The starting design was a 115-residue nanobody set against a DNA-binding transcriptional regulator from Selenomonas, a protein with an XRE-family helix-turn-helix domain.

Target sequence: MVNNIIGNFFMRRLPALRRERELTRKEIAKGVGVTLGKYDKWEAGKVLPKSEDIARLARFYELSVDAFLGLTAEESEAIHQRLLEDAEKLPPQARKLVLEAMQSESHH

Starting design: QLQLVESGGGLVQAGGSMRLSCAASRNVRLGIGGWHRQAPGKQRELVAKILSDVIGYADSVKGRFTISRDNTKNTVYLQMNSLKVEDTAVYYCAASTRLSPDTYWGQGTQVTVSS

Modelled complex:
């Protein structure tokens, strides 16, 4: 069992956002490009989404990462720093996906 | 500050067609788009939704209604064909922006289908 703040956060955030949008778990899994089983493990807190999965989730919901995560400015800074560090280890296309999802200025 | 402006409603005979439009009041990209309706004495119900590649319809309108959107115009559409008297309701547009998970609602537009 994942016993940390981030794991508990996704267990609460993912079902709440899904219910607000009136989506099924199957619809989200398809839209993100993962199996239903993998998505269900995220909602159950058994597995944490990776940085690229967080980016795909935010893109699927058409939300910035901050809005998707529902973070304060302080929490957003910490998450952004970790996502940037993770992105340095990714192939160029995956890195671009993460960086684009992190943009907070959607008004351009 | 953001307002959704609905248009296209009115009176139509059964079997007819009608197209509803919903536009944002300012130049901001809309996320999830959807149409709900509320008939007299009933609860508001989802009619159609569009988010990324996901499109969904209520069973009662499948095959007759088509939701679409044009991100360059920040507009969501509902094409309603083969209209029935039972489709008579106030139709509400719903959408969100990229910056907030909150849902914005339009004021509603009346659709009346006469026999």
């Amino acid at each position: 069992m994942v016993n940390n703040i981030i794991g508990n956060f996704f267990m609460r955030r993912l079902p709440a956002l899904r219910r607000e949008r009136e989506l099924t778990r199957k619809e989200i899994a398809k839209g993100v490009g993962v199996t239903l089983g993998k998505y269900d493990k995220w909602e159950a807190g058994k597995v944490l989404p990776k940085s690229e999965d967080i980016a795909r989730l935010a893109r699927f919901y058409e939300l910035s990462v901050d809005a998707f995560l529902g973070l304060t400015a302080e929490e957003s800074e910490a998450i952004h720093q970790r996502l940037l560090e993770d992105a340095e280890k990714l192939p160029p296309q995956a890195r671009k996906l993460v960086l684009e999802a992190m943009q907070s200025e959607s008004h351009h | 500050q953001l307002q959704l402006v609905e248009s296209g409603g009115g009176l139509v005979q059964a079997g007819g067609s009608m197209r509803l439009s919903c536009a944002a009041s300012r130049n901001v990209r809309l996320g999830i788009g959807g149409w709900h309706r509320q008939a007299p004495g009933k609860q508001r119900e989802l009619v159609a939704k569009i988010l990324s590649d996901v499109i969904g319809y209520a069973d009662s309108v499948k095959g007759r209604f088509t939701i679409s959107r044009d991100n360059t115009k920040n507009t969501v559409y509902l094409q309603m064909n083969s209209l029935k008297v039972e489709d008579t309701a106030v139709y509400y547009c719903a959408a969100s922006t990229r910056l907030s998970p909150d849902t914005y609602w339009g004021q509603g537009t009346q659709v009346t289908v006469s026999s």

Residues are numbered sequentially along each chain, not by an antibody scheme. The binder's CDR2 laid Leu51, Ser52 and Val54 against target Phe60, while its Lys49 formed a salt bridge with target Glu27. In CDR3, Arg98 lay along target Leu63 and Ser64, and Pro101 met target Arg21 and Ala67. Ile32 of CDR1 also rested on Arg21. From the framework, Leu46 touched target Glu22 and Arg69 paired with target Glu62. All structures and binding effects here were computed, and would need experiments to confirm them.

The Ser100→Trp and Pro101→Glu variant, altered in CDR3, was predicted to bind less tightly than the start. Ser100 had only grazed target Leu63 and Ala67, whereas Pro101 had rested on Ala67 and hydrogen-bonded through its backbone to target Arg21. The variant could not be placed reliably, so its contacts offered no explanation. The start remained the working design.

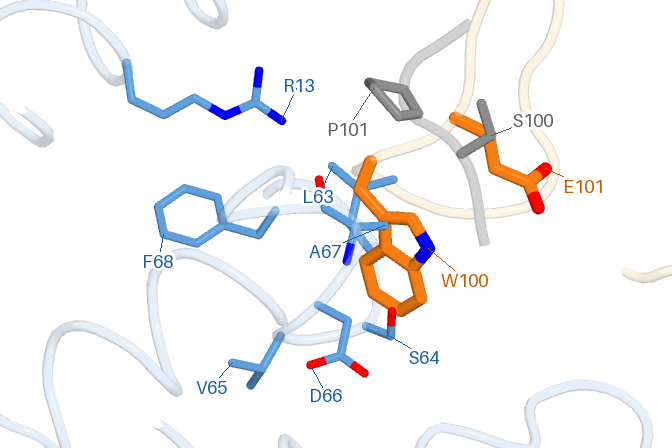
Ser100→Trp and Pro101→Glu laid onto the earlier design's pose near target Arg13, Leu63 and Ala67, with old side chains gray, new ones orange and target residues blue. Throughout, dashed lines are the polar contacts of just the one model drawn; a bond that most other predictions lack is treated as absent in the text.

With Thr103→Val in CDR3, the modelled complex was more stable. Threonine had made little contact with target Arg21, while valine settled against target Glu20, and binder Lys49 gained contact with target Leu23. Valine keeps threonine's branched shape but replaces its hydroxyl with a methyl, which probably suited the aliphatic part of the glutamate. Val103 entered the working design.

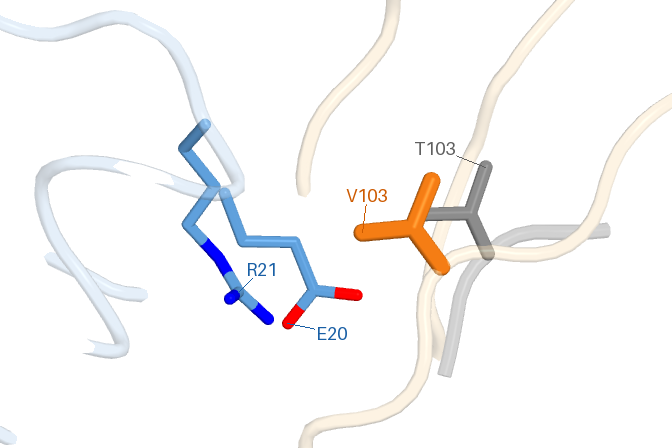
Thr103→Val beside target Glu20 and Arg21.

Set against the working design, the Leu51→Gln and Ser96→Met variant was far inferior in predicted binding and was dropped. Leu51 in CDR2 had covered target Phe60, Tyr61 and Glu62; Ser96 in CDR3 had merely brushed target Arg21. No dependable pose emerged. A polar amide may have suited the aromatic patch poorly, but its effect could not be separated from that of the larger methionine.

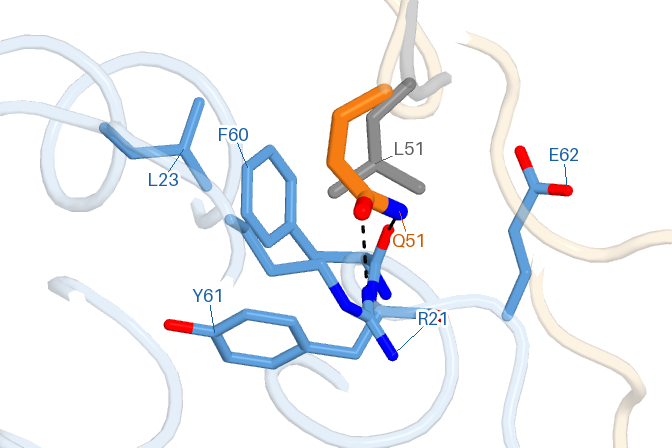
Leu51→Gln near target Leu23, Phe60, Tyr61 and Glu62.

The CDR2 variant Leu51→Trp and Val54→Ala was predicted to bind about as tightly as the working design. Tryptophan kept contact with target Phe60 and reached target Leu23 and Glu27, while alanine gave up valine's contacts with Glu27 and Phe60. Binder Ile32 gained target Tyr61, but binder Ser52 lost its hold on Phe60 and a hydrogen bond to target Glu62. Gains and losses apparently cancelled, and neither mutation was kept.

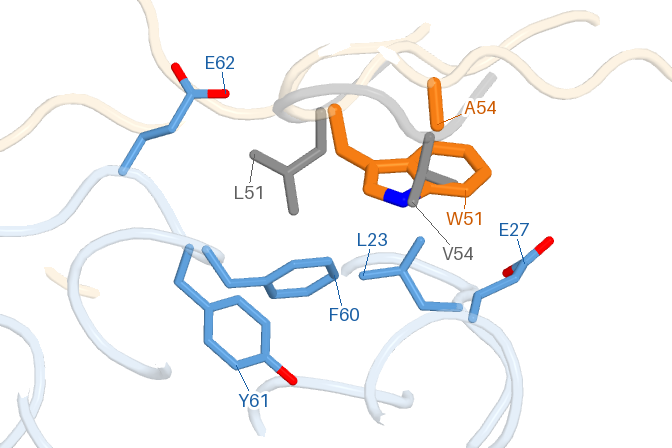
Leu51→Trp and Val54→Ala with target Leu23, Glu27 and Phe60.

When the binder acquired Gly31→Ser in CDR1 and Arg98→Pro in CDR3, the computed complex was about as stable as before. Ser31 added packing and a hydrogen bond to the backbone of target Glu62. Pro98 preserved the main-chain bonds to target Ser64 but lost arginine's packing on target Leu63 and Ser64 and its bond to target Gln103. Binder Leu99 also left target Glu105. The working design was unchanged.

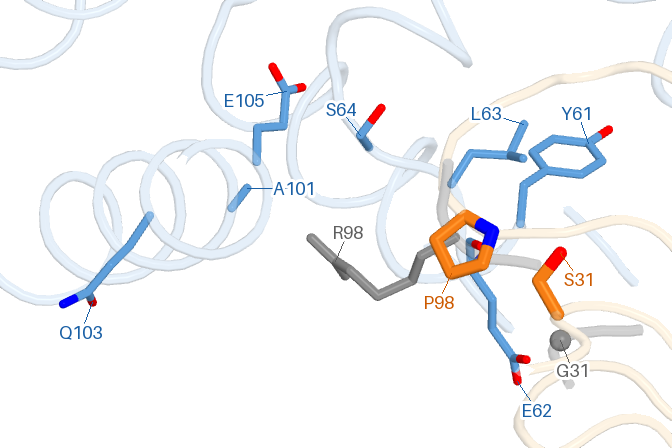
Arg98→Pro and Gly31→Ser along target Glu62, Leu63 and Ser64.

Pairing Arg98→Pro with Leu99→Ser gave predicted binding indistinguishable from that of the working design. Proline again held target Ser64 through the main chain, and the smaller Ser99 lost leucine's contact with target Glu105. Proline's being tolerated twice suggested that the backbone at binder position 98 mattered more than the side chain. This pair was also set aside.

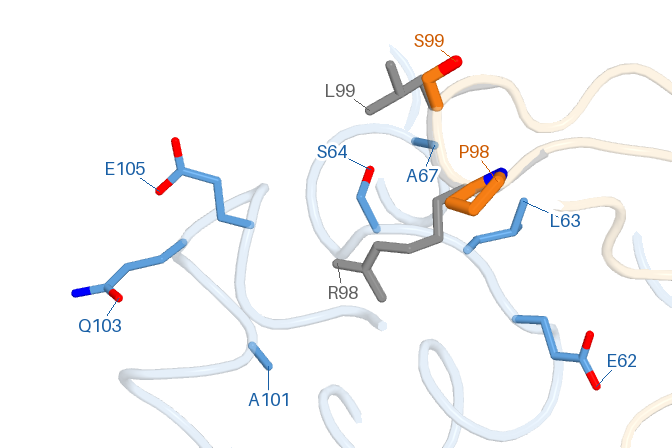
Arg98→Pro and Leu99→Ser near target Ser64, Ala67 and Glu105.

The Ser52→His and Val54→Met variant was expected to bind about as tightly as the working design. His52 kept the hydrogen bond to the backbone of target Phe60 and added one to that of target Arg59, but lost serine's side-chain bond to target Glu62. Met54 stayed on target Glu27 and exchanged Phe60 for target Leu23. CDR2 seemed to have traded contacts for others of similar worth, and the mutations were not retained.

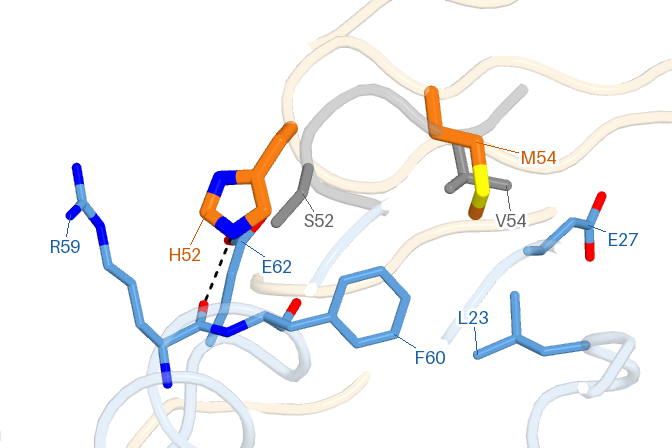
Ser52→His and Val54→Met with target Leu23, Glu27, Arg59 and Phe60.

With Leu51→Tyr and Val54→Arg in CDR2, the complex was predicted to be more stable. Like tryptophan earlier, Tyr51 spanned target Leu23, Glu27 and Phe60, but it also hydrogen-bonded to Glu27. Arg54 reached target Lys30, where valine had lain on Glu27 and Phe60. Binder Ile32 gained target Tyr61 and Glu62, although binder Ser52 lost two hydrogen bonds. A ring tipped with a hydroxyl plausibly suited this partly hydrophobic, partly acidic patch, but the comparison did not separate the two mutations. Both joined the working design.

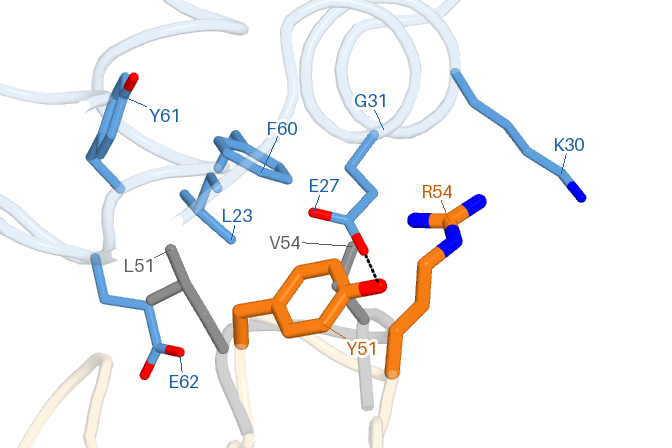
Leu51→Tyr and Val54→Arg against target Leu23, Glu27, Lys30 and Phe60.

Compared with this working design, the variant carrying Ile32→Tyr in CDR1 and Leu99→Ser in CDR3 showed superior computed binding. Tyr32 gave up isoleucine's contacts with target Tyr61 and Glu62, stayed against target Arg21 and added a hydrogen bond to its backbone. Binder position 99 was marginal to the interface before and after. The new bond was a possible cause of the gain, though it was not tested alone. Both mutations were carried forward, even though binder Asp102 now sat near the like charge of target Glu20.

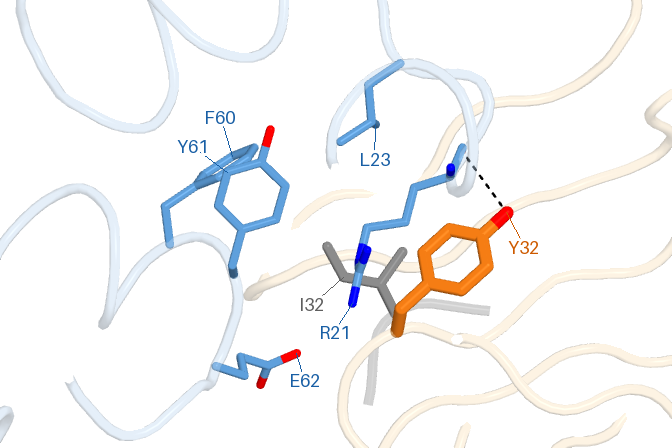
Ile32→Tyr among target Arg21, Tyr61 and Glu62.

The Gly31→Ser and Arg54→Tyr variant was predicted to bind far less tightly and was discarded. Ser31 made the same contacts with target Glu62 as before. Arg54 had by now come to rest on target Gly31, whereas Tyr54 lay on target Glu27, and binder Tyr51 lost its packing there. Binder Val103 also lost a backbone hydrogen bond to target Glu20. The two tyrosines may have competed for Glu27, although a cost from the serine was not excluded.

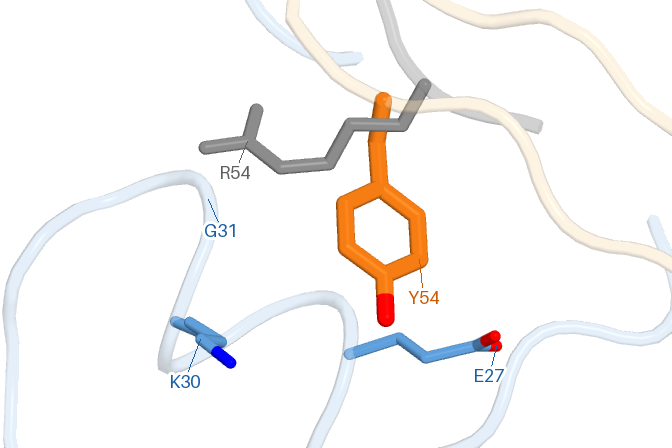
Arg54→Tyr beside target Glu27, Lys30 and Gly31.

With Arg54→Val alone, which restored the starting residue, the modelled complex was far less stable. Valine touched target Phe60 instead of target Gly31. Binder Tyr51 lost both its packing and its hydrogen bond with target Glu27, and binder Tyr32 lost its bond to target Arg21. This single mutation isolated the importance of Arg54 in the working design, where it stayed. Arginine made no salt bridge, so it may have acted by helping the tyrosines seat properly.

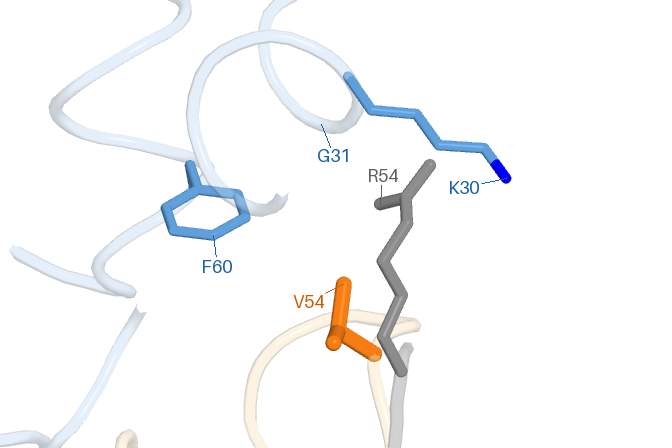
Arg54→Val with target Lys30, Gly31 and Phe60.

The CDR3 variant Ser96→Gly and Pro101→Leu proved far inferior in predicted binding and was not kept. Gly96 lost serine's faint contact with target Arg21. Leu101 retained target Ala67 and the backbone bond to Arg21 but shifted from target Arg13 to Leu17, and binder Val103 lost its bond to target Glu20. These modest changes hardly explained so large a drop. Both mutations increase backbone freedom, so a looser loop was one possibility.

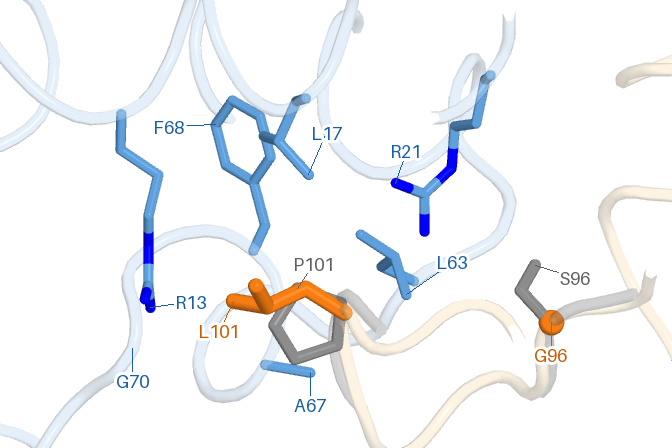
Pro101→Leu and Ser96→Gly near target Arg13, Leu17, Arg21 and Ala67.

The Ser99→Lys and Pro101→Glu variant was computed to bind less tightly than the working design. Lys99 stayed peripheral. Glu101 formed a salt bridge with target Arg13 but lacked proline's contact with target Ala67, and binder Arg98 lost its packing on target Leu63 and Ser64 and its bond to target Gln103. The new charge pair apparently did not repay the disturbance along CDR3, and the variant was rejected.

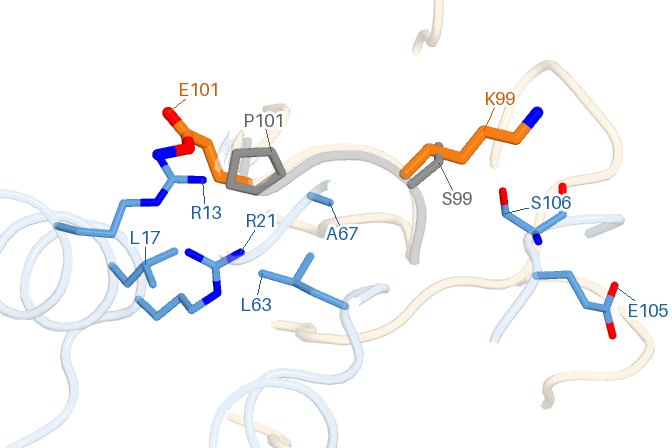
Pro101→Glu and Ser99→Lys with target Arg13, Ala67 and Glu105.

Once the binder acquired Arg54→Tyr and Pro101→Phe, the predicted complex was far less stable. Arg54 had touched target Gly31, and Pro101 had fitted against target Arg13 and Ala67. Bulky rings may have been hard to accommodate, but the pose was too uncertain to show this. The working design stood.

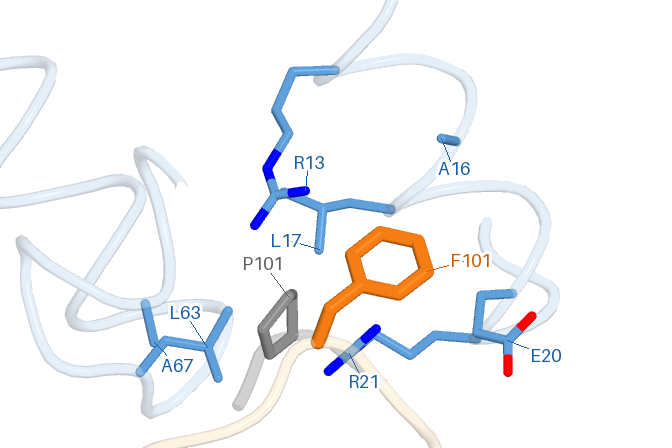
Pro101→Phe among target Arg13, Leu17, Arg21 and Ala67.

Set against the working design, Arg54→Trp with Arg98→Lys gave far inferior predicted binding. Besides replacing the arginine on target Gly31, the variant removed the guanidinium that had bonded to the backbones of target Glu100 and Gln103. Lysine keeps the charge but not that geometry, although proline had been tolerated here in an earlier design. With no trustworthy pose, the cause remained open, and neither mutation was adopted.

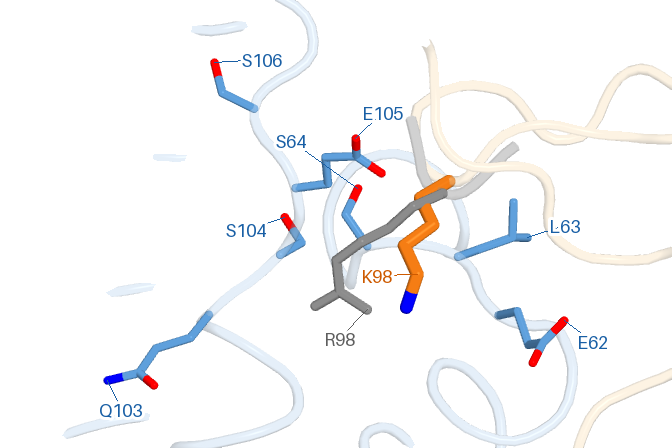
Arg98→Lys near target Leu63, Ser64, Gln103 and Glu105.

The Tyr32→Asn and Lys49→Gly variant was predicted to bind far less tightly and was dropped. Tyr32 had held target Arg21, while Lys49 had bonded to the backbone of target Glu22, touched target Leu23 and paired with target Glu27. The variant could not be positioned with confidence, but glycine has no side chain to form that salt bridge, and asparagine has much less reach than tyrosine.

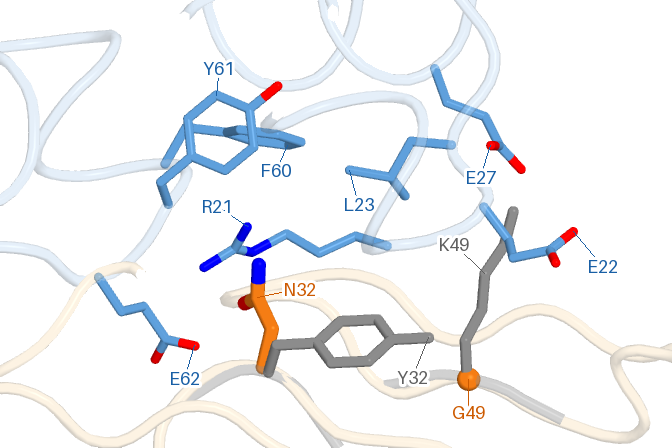
Tyr32→Asn and Lys49→Gly laid onto the earlier design's pose, with target Arg21, Glu22, Leu23 and Glu27.

The best design overall therefore carried Ile32→Tyr, Leu51→Tyr, Val54→Arg, Leu99→Ser and Thr103→Val. Its predicted binding was far better than that of the start, and its interface was modelled with moderate confidence.

Final design: QLQLVESGGGLVQAGGSMRLSCAASRNVRLGYGGWHRQAPGKQRELVAKIYSDRIGYADSVKGRFTISRDNTKNTVYLQMNSLKVEDTAVYYCAASTRSSPDVYWGQGTQVTVSS

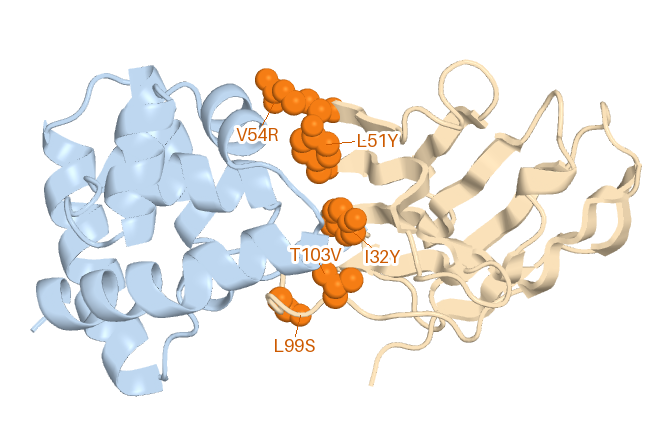
The whole final complex, with the target pale blue, the binder pale orange and the side chains that differ from the start as orange spheres.

Against this target, the predictions favored a CDR2 built around target Leu23, Glu27 and Phe60. That meant lysine at binder position 49 for the salt bridge, tyrosine at 51 to pack and hydrogen-bond, and arginine at 54, the best supported of the three. Around target Glu20 and Arg21, they favored a small hydrophobic valine at binder position 103 and, less certainly, a hydrogen-bonding tyrosine at 32. In CDR3 they favored proline at 101 and main-chain bonds from 98 to target Ser64, while binder position 99 seemed to matter little.

The changes to avoid were valine at binder position 54 once Tyr51 was present and, on the evidence of paired mutations only, aromatic residues at 54, glutamine at 51, shortening 32 and 49, or replacing Pro101. An added hydrogen bond or salt bridge did not reliably improve predicted binding when neighboring contacts were lost.